Changing an antibody Fv against a YjbQ family protein

The target is a YjbQ family protein from Lachnoclostridium: MFVQKTVIYQEGNGFDITGEIVRAVKESGIKEGLCCVTALSEHTGIVCVPEKRQEILADIWEDLERILPPRTNYKDSSDPARCAGRSKAALTESSKDFIIHEGEVRTWGNVYLLHFSQEEEGRYAITCCG

The starting antibody Fv, with its heavy and light chains each numbered sequentially, is: VH: EVQLVQSGAEVKKPGASVKVSCKASGYTFTRYYLYWVRQAPGQGLEWIGEIDPKKGESNFNEKFKSRATLTVDTSTSTAYLELSSLRSEDTAVYYCARTFKEYYWGQGTLVTVSS VL: DIQMTQSPSSLSASVGDRVTITCKASQNIKNELAWFQQKPGKAPKGLIRSASTLLSGVPSRFSGSGSGTDFTLTISSLQPEDFATYYCQQLHILPWTFGQGTKVEIK

Predicted starting complex, target first:
Amino acid sequence: MFVQKTVIYQEGNGFDITGEIVRAVKESGIKEGLCCVTALSEHTGIVCVPEKRQEILADIWEDLERILPPRTNYKDSSDPARCAGRSKAALTESSKDFIIHEGEVRTWGNVYLLHFSQEEEGRYAITCCG
Amino acid sequence: EVQLVQSGAEVKKPGASVKVSCKASGYTFTRYYLYWVRQAPGQGLEWIGEIDPKKGESNFNEKFKSRATLTVDTSTSTAYLELSSLRSEDTAVYYCARTFKEYYWGQGTLVTVSS
Amino acid sequence: DIQMTQSPSSLSASVGDRVTITCKASQNIKNELAWFQQKPGKAPKGLIRSASTLLSGVPSRFSGSGSGTDFTLTISSLQPEDFATYYCQQLHILPWTFGQGTKVEIK
């Protein structure tokens, strides 16, 4: 069985989407399978952090800013901030898979959507297969 | 300044198709989804669907999925809604909109379906 | 699909009144809710995004609050130009559903 939900993310830099994942798996009725979370926008990444550890998320954000600043010498010579955001999204990965077992999704900690653009909306999909 | 300018009113017979245009200006057309909403006389707002102008990909309210087509022409920054197999209940004002950060709506296009 | 239920369906009020309109979502939509104003014969006009953020050019007498499933639009002192129909819309999960509308009329 295949069930997909497209979810929009319009504002902010990071959102805990664990609740949406759990809800999508429960609504799918799938007992054994996979739940794939996929970024549908080029400036969006997906990360997992330990449960209720917002400070770890803040550290990840700061680390990404330090290693991928909006430098002026990107080969794509357009907007430096947009170029850096694309690279941050690429390095945080565009999809993550979670096991569905006995009708429950197994996530490692909390799953966050990181959005690296102020000028473009972020979108993602939750796809359940069993 | 952002503007969405729609084509003029249409009168159609049941079973026909209609194509409504929405010309965008004042922003980078390919960076923002455009969506379509309709409003029957005396009724509320009903979301029809949306299109990503960059990829040409659409999402629909299931009610319209079999009869609606969304397209774009990026060279003219124009989006189109085509609705086929028209019925009298499709009589409505049709709007295009962009709703990221600041919200912009077209002026509306009245489509009347009558025999 | 996420259902959006507005209350009341209509209300009558006088200039200067405080008006409160509510919108309830059938599931948690976080803060991803917009409010719109529509006058007869006109396109909707955006008032509020993200539950509580006023859009450009919107008078400060308008405010939005709430998160999760329960949301409120408040007009602190109703003006003659505020007689209109108000809609909420969720922008969390496709399709982007609207509430049925609340008509604010002159008493």

Every structure and every effect on binding described here is a computed prediction, not a measurement.

Does heavy K101G make this Fv a weaker binder of the target? Yes, it is predicted to be much weaker. In CDR-H3, K101 hydrogen-bonds to the backbone of target Q118, whereas with glycine the Fv cannot be placed reliably on the target. Losing the side chain and loosening the loop may both contribute. The starting Fv remains the template, the best design so far, on which changes are made.

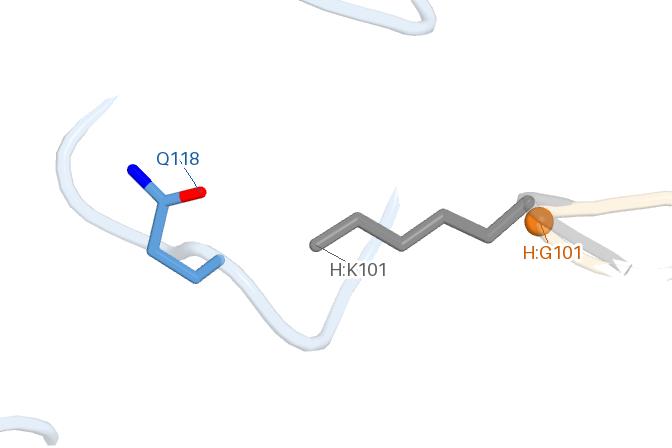
Heavy K101G is overlaid on the earlier pose near target Q118, with the old side chain gray, the new one orange and the target blue. Dashes in these pictures mark polar contacts in a single prediction; the description keeps to bonds found in a majority of the models.

After heavy S58T, does the Fv attach better than before? No, its predicted attachment is about the same. Neither serine nor threonine at this CDR-H2 position keeps a contact with the target. Elsewhere, light S50 loses its hydrogen bond to target E11 without evident cost. The template keeps S58.

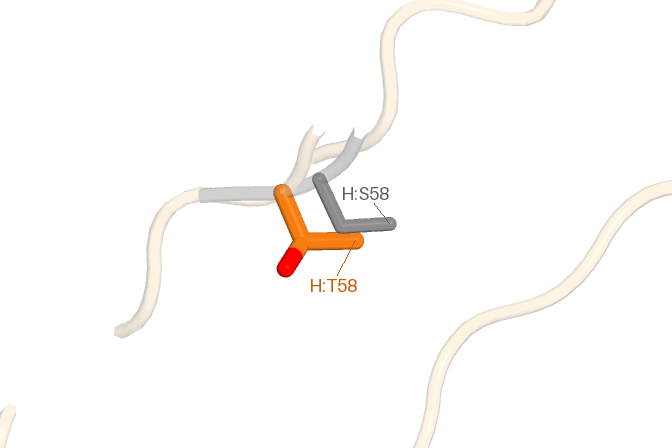
Heavy S58T is shown, with no target residue close enough to draw.

Is light E32N good or bad for binding? Good, by the prediction. In CDR-L1, E32 only grazes target I8, Y9 and Q10, while asparagine rests against Y9. A shorter, neutral side chain may be easier to accommodate on a surface that also carries the acidic target residues E11 and E20. This design becomes the template.

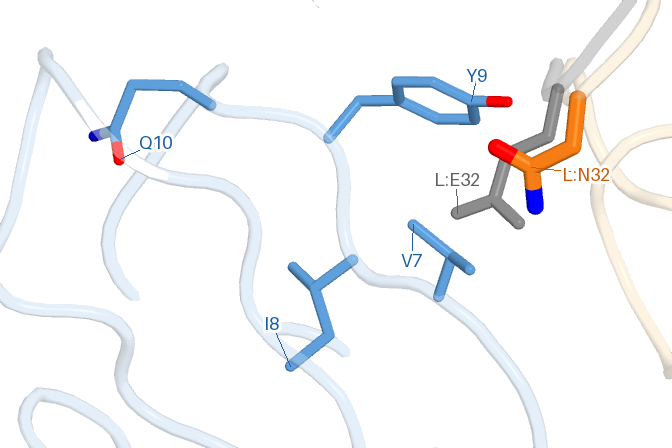
Light E32N is shown with target V7, I8, Y9 and Q10.

Does heavy F100L/light L94Y strengthen or weaken the complex? It weakens the modelled complex greatly. Heavy F100, in CDR-H3, lies against target Q10, E119, E120 and E121, and leucine keeps only E120 and E121. In this template, light L94 in CDR-L3 touches target K5 and pairs with it backbone to backbone; tyrosine instead hydrogen-bonds to target R123. Either the reduced packing or the lost pairing could be responsible, and neither change is kept.

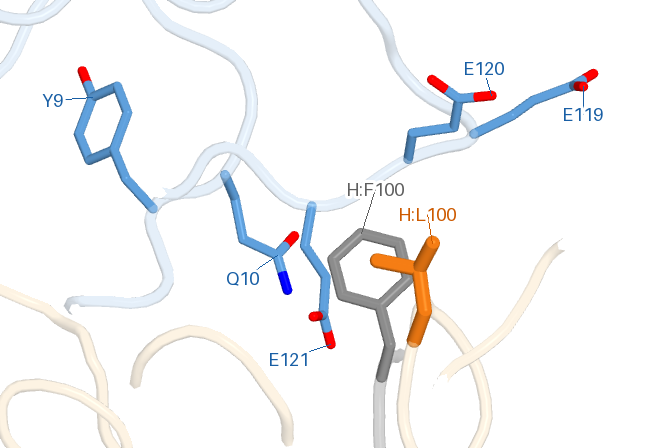
Heavy F100L is shown with target Y9, Q10, E119, E120 and E121.

Does light H92F make the Fv a weaker binder? No, it is predicted to be a stronger one. In CDR-L3, H92 hydrogen-bonds to target E20 and has a backbone hydrogen bond to target T6. Phenylalanine instead nestles against target V7, Y9 and E20, and its backbone pairs with that of target I8. Light Q27 and K30 also gain hydrogen bonds to target R23 and Y9, respectively. A nonpolar ring seems to suit this partly hydrophobic patch, and F92 joins the template.

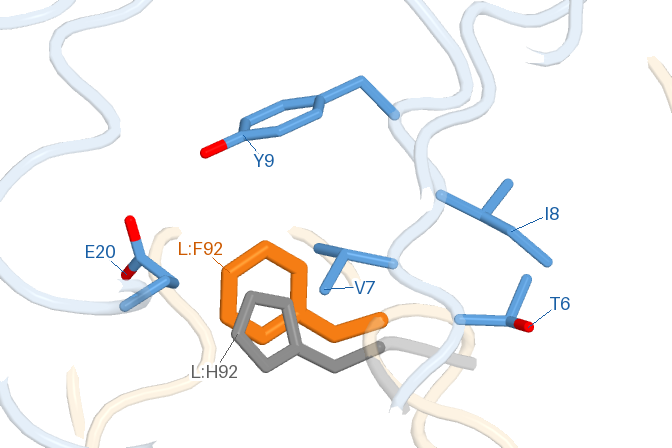
Light H92F is shown with target T6, V7, I8, Y9 and E20.

With light R49A/L91N, does the Fv attach better than before? No, it is expected to attach far less well. The framework residue R49 forms a salt bridge with target E11, which alanine cannot replace. Position 91, in CDR-L3, meets target Q10 as either leucine or asparagine, while light K30 and F92 lose their contacts with target Y9. The missing salt bridge is a plausible cause, but the two changes are not separated. Both are dropped.

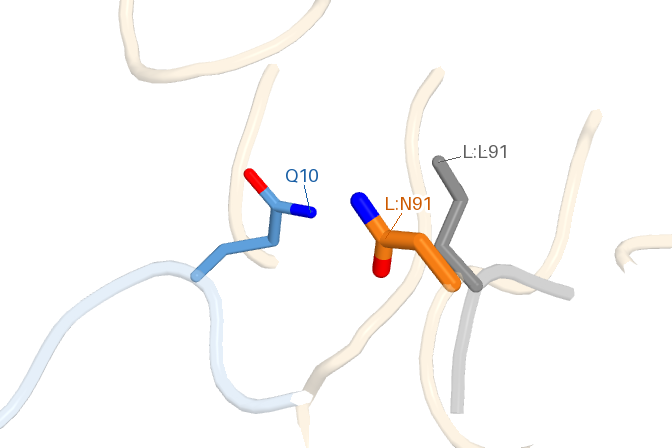
Light L91N is shown with target Q10.

Is light S50N good or bad for binding? Very bad, as computed. In CDR-L2, S50 hydrogen-bonds to target E11, which asparagine only brushes. The pose shifts: heavy R31 and Y32 gain contacts with target E120 and E119, respectively, while light Q27 and K30 let go of target R23 and Y9. Since the S58T design loses the same E11 bond harmlessly, poor fit of the larger side chain seems the likelier explanation. The template keeps S50.

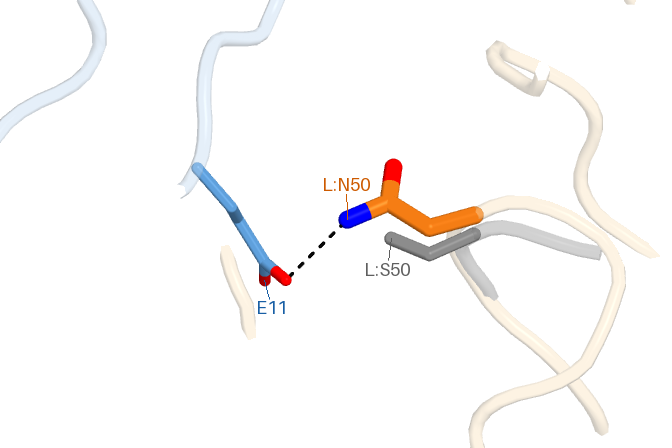
Light S50N is shown with target E11.

Does heavy T99L/light W96L strengthen or weaken the complex? It is predicted to strengthen it. Heavy T99, in CDR-H3, hardly reaches target Q10 and E121, whereas L99 makes a backbone hydrogen bond to Q10. In CDR-L3, leucine at light 96 sits against target I8 as tryptophan does. Heavy Y33 gains packing and a backbone hydrogen bond with target E121, although light K30 and F92 lose target Y9 and heavy K54 nears the similarly charged target R82. Together the changes may seat the heavy loops better, though neither can be credited alone. Both enter the template.

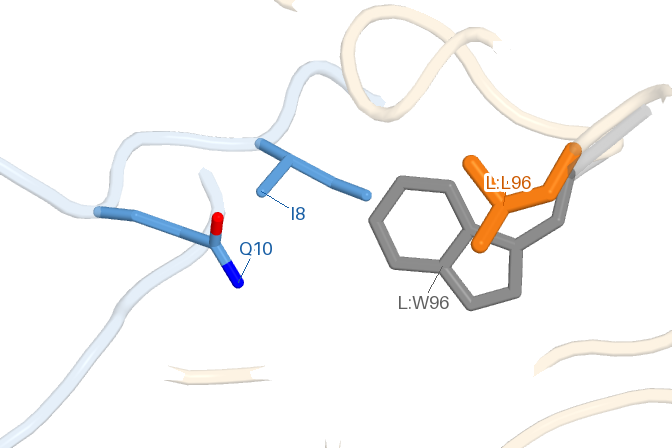
Light W96L is shown with target I8 and Q10.

Does heavy Y33L/light L91A make the Fv a weaker binder? Yes, weaker in the prediction. Heavy Y33, in CDR-H1, lies against target E121 and R123, with a backbone hydrogen bond to E121; leucine scarcely meets either. Light 91 only skims target I8 before and after. The lost contacts point toward Y33L, but L91A may contribute too. The template is unchanged.

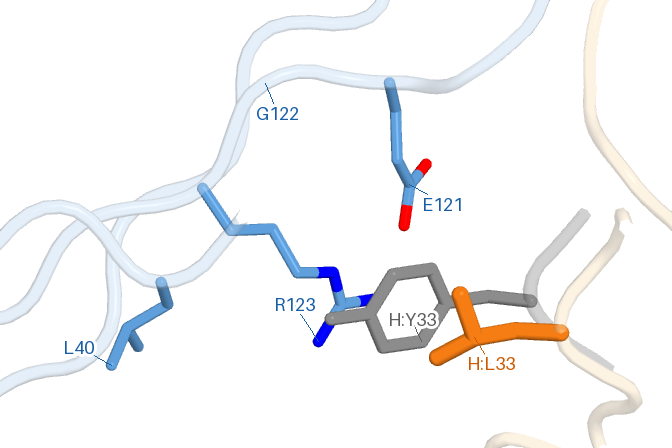
Heavy Y33L is shown with target L40, E121, G122 and R123.

After heavy Y32T/light L94F, does the Fv attach better? No, about as before by the prediction. Heavy 32, in CDR-H1, has only marginal contact either way. Light F94 retains leucine's backbone pairing with target T6 and its packing against T6 and I8, and also reaches target R123. Heavy R31 gains a salt bridge to target E119 as heavy K101 loses its own, and heavy Y35 loses a hydrogen bond to target E121. Gains and losses may cancel, and neither change is carried forward.

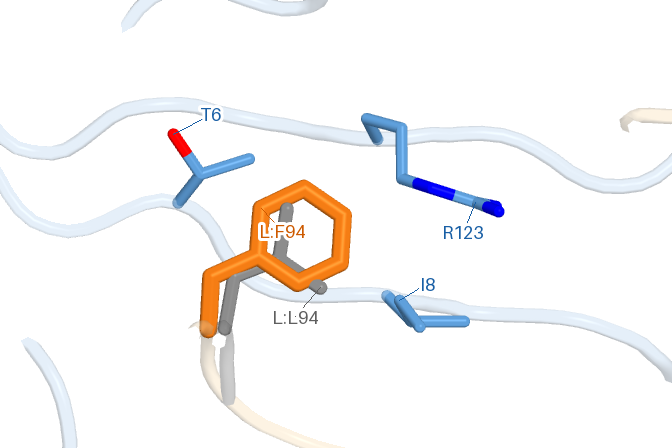
Light L94F is shown with target T6, I8 and R123.

Is heavy Y33Q/light L91I good or bad for binding? Neither, as modelled. Glutamine gives up tyrosine's contacts with target E121 but stays against target R123, while light I91 just grazes target I8 and Q10. Light K30 and F92 regain target Y9, heavy K54 leaves target R82, and light L96 loses its packing with I8. Comparison with Y33L/L91A suggests that preserving the R123 contact, or bulk at light 91, may matter. The template stays as it is.

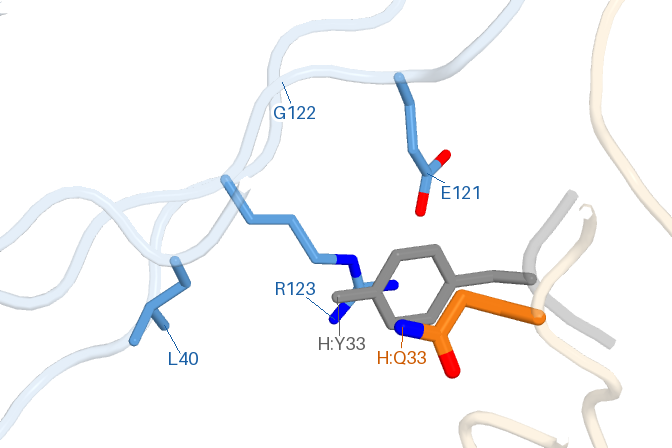
Heavy Y33Q is shown with target L40, E121, G122 and R123.

Does heavy G56R/light F92H strengthen or weaken the complex? It weakens the predicted complex. Heavy 56, in CDR-H2, has no lasting target contact as either residue. Histidine at light 92 keeps the backbone pairing with target I8 and adds a hydrogen bond to target E20, but loses phenylalanine's packing against target V7. This agrees with the earlier gain from H92F, though an effect of the arginine cannot be excluded. Both changes are dropped.

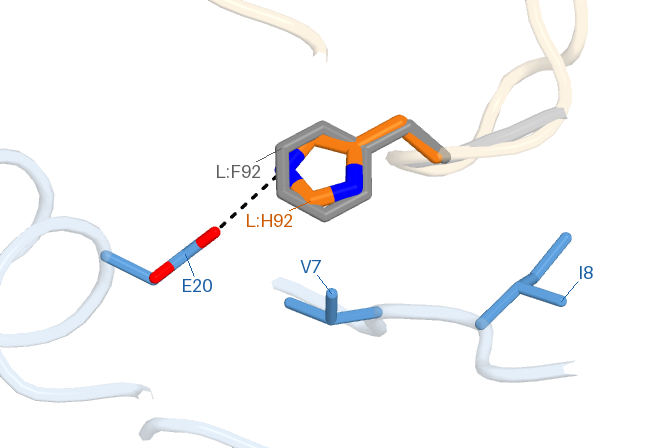
Light F92H is shown with target V7, I8 and E20.

Does heavy Y32D make the Fv a weaker binder? No, predicted binding is essentially unchanged. Tyrosine only brushes target E119 and E121, so there is little packing to lose. Aspartate brings a negative charge near E121, a repulsion that surrounding water may soften. The template keeps Y32.

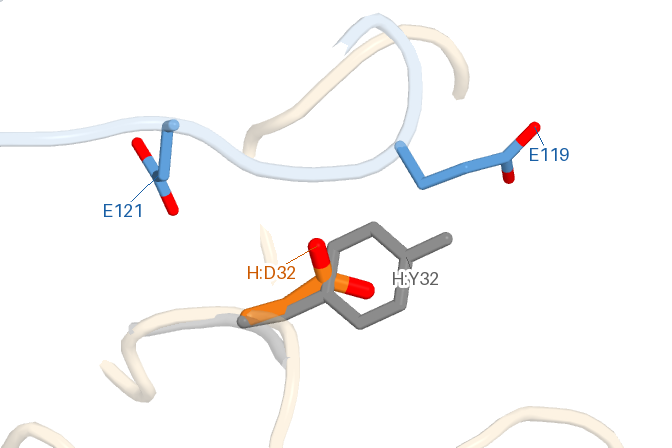
Heavy Y32D is shown with target E119 and E121.

With light L96I, does the Fv attach better than before? No, it is expected to attach about as well. Both isomers rest against target I8, so this hydrophobic contact seems tolerant of different branching. Heavy K101 loses its salt bridge to target E119 with no clear penalty. L96 stays in the template.

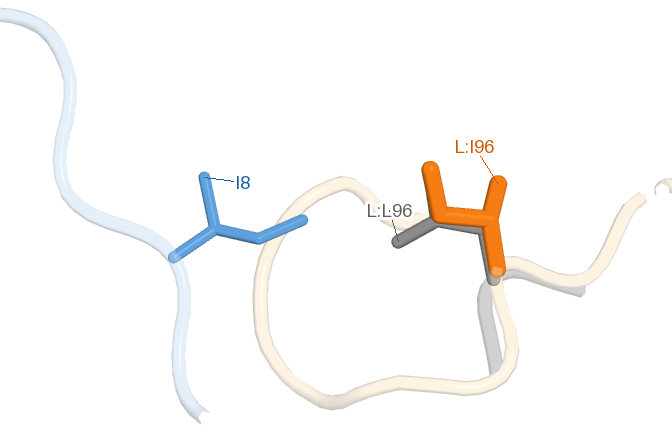
Light L96I is shown with target I8.

Is heavy N59G good or bad for binding? Neither good nor bad in the prediction. This CDR-H2 position makes no consistent target contact as asparagine or glycine, which probably explains why the side chain is dispensable. The change is not adopted.

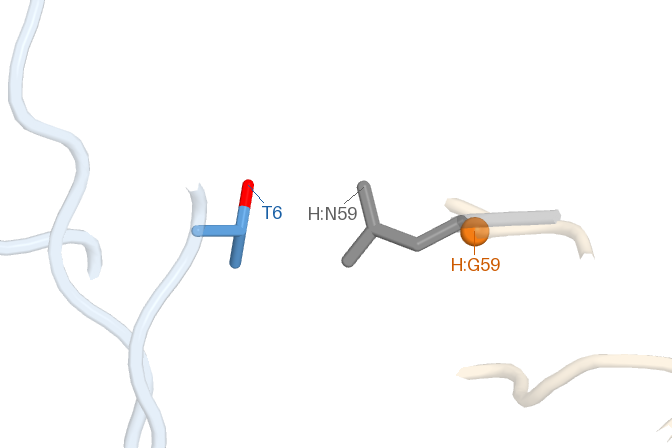
Heavy N59G is shown with target T6.

Does light L91K strengthen or weaken the complex? It is computed to weaken it. Leucine only skims target I8, and lysine comes near target E121 as well without forming a salt bridge. Meanwhile, heavy Y33 loses its backbone hydrogen bond to E121, and heavy L99 and F100 lose their contacts with target Q10. A long, charged side chain here appears to disturb the neighboring heavy loops. The template keeps L91.

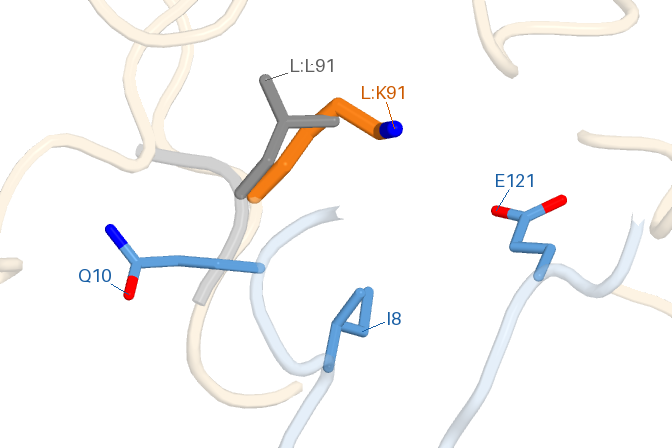
Light L91K is shown with target I8, Q10 and E121.

Does heavy E50D make the Fv a weaker binder? No, modelled binding stays about the same. The shorter acid preserves the salt bridge from CDR-H2 to target R123, suggesting some latitude in length, although heavy Y33 loses its backbone hydrogen bond to target E121. The template keeps E50.

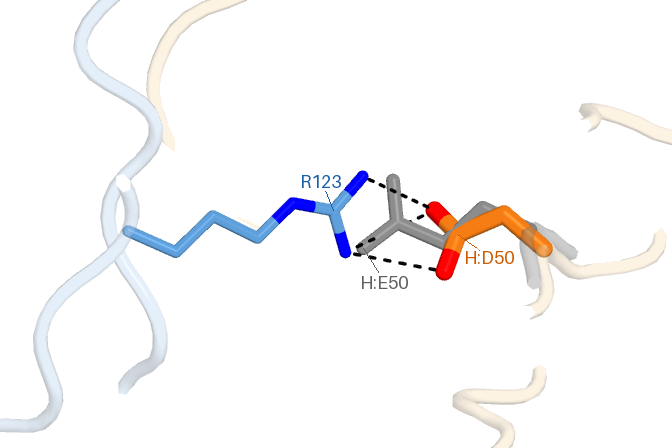
Heavy E50D is shown with target R123.

The best design overall carries heavy T99L and light E32N/H92F/W96L. It is predicted to bind far better than the starting Fv, with a confidently modelled interface. Its sequence is: VH: EVQLVQSGAEVKKPGASVKVSCKASGYTFTRYYLYWVRQAPGQGLEWIGEIDPKKGESNFNEKFKSRATLTVDTSTSTAYLELSSLRSEDTAVYYCARLFKEYYWGQGTLVTVSS VL: DIQMTQSPSSLSASVGDRVTITCKASQNIKNNLAWFQQKPGKAPKGLIRSASTLLSGVPSRFSGSGSGTDFTLTISSLQPEDFATYYCQQLFILPLTFGQGTKVEIK

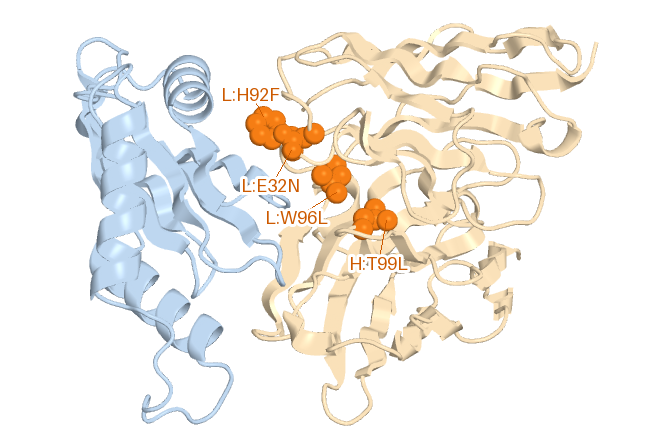
The whole final complex is shown with the target pale blue, the Fv pale orange and the side chains that differ from the start as orange spheres.

Along target T6 to Y9, the predictions favor backbone pairing supported by hydrophobic side chains. Light F92 and L94 pair with the backbones of target I8 and T6, while light I93 and L96 cover target V7 and I8. Phenylalanine is preferred to histidine at light 92, and neutral asparagine to glutamate at light 32. Leucine at light 96 is favored together with leucine at heavy 99, beside the aromatic heavy F100 that spans target Q10 and E119 to E121.

Around this packing, the favored designs match charges: light R49 with target E11, light K30 with target E20, heavy K54 with target E42, and either acid at heavy 50 with target R123. They also keep heavy K101 at the backbone of target Q118, a small serine at light 50, and a side chain at heavy 33 that reaches target R123.

The predictions argue against glycine at heavy 101, asparagine at light 50 and lysine at light 91. Heavy F100L/light L94Y, light R49A/L91N and heavy Y33L/light L91A are disfavored as pairs, with individual blame unresolved. The changes tried at heavy 32, 58 and 59, where target contact is faint or absent, offer no predicted gain.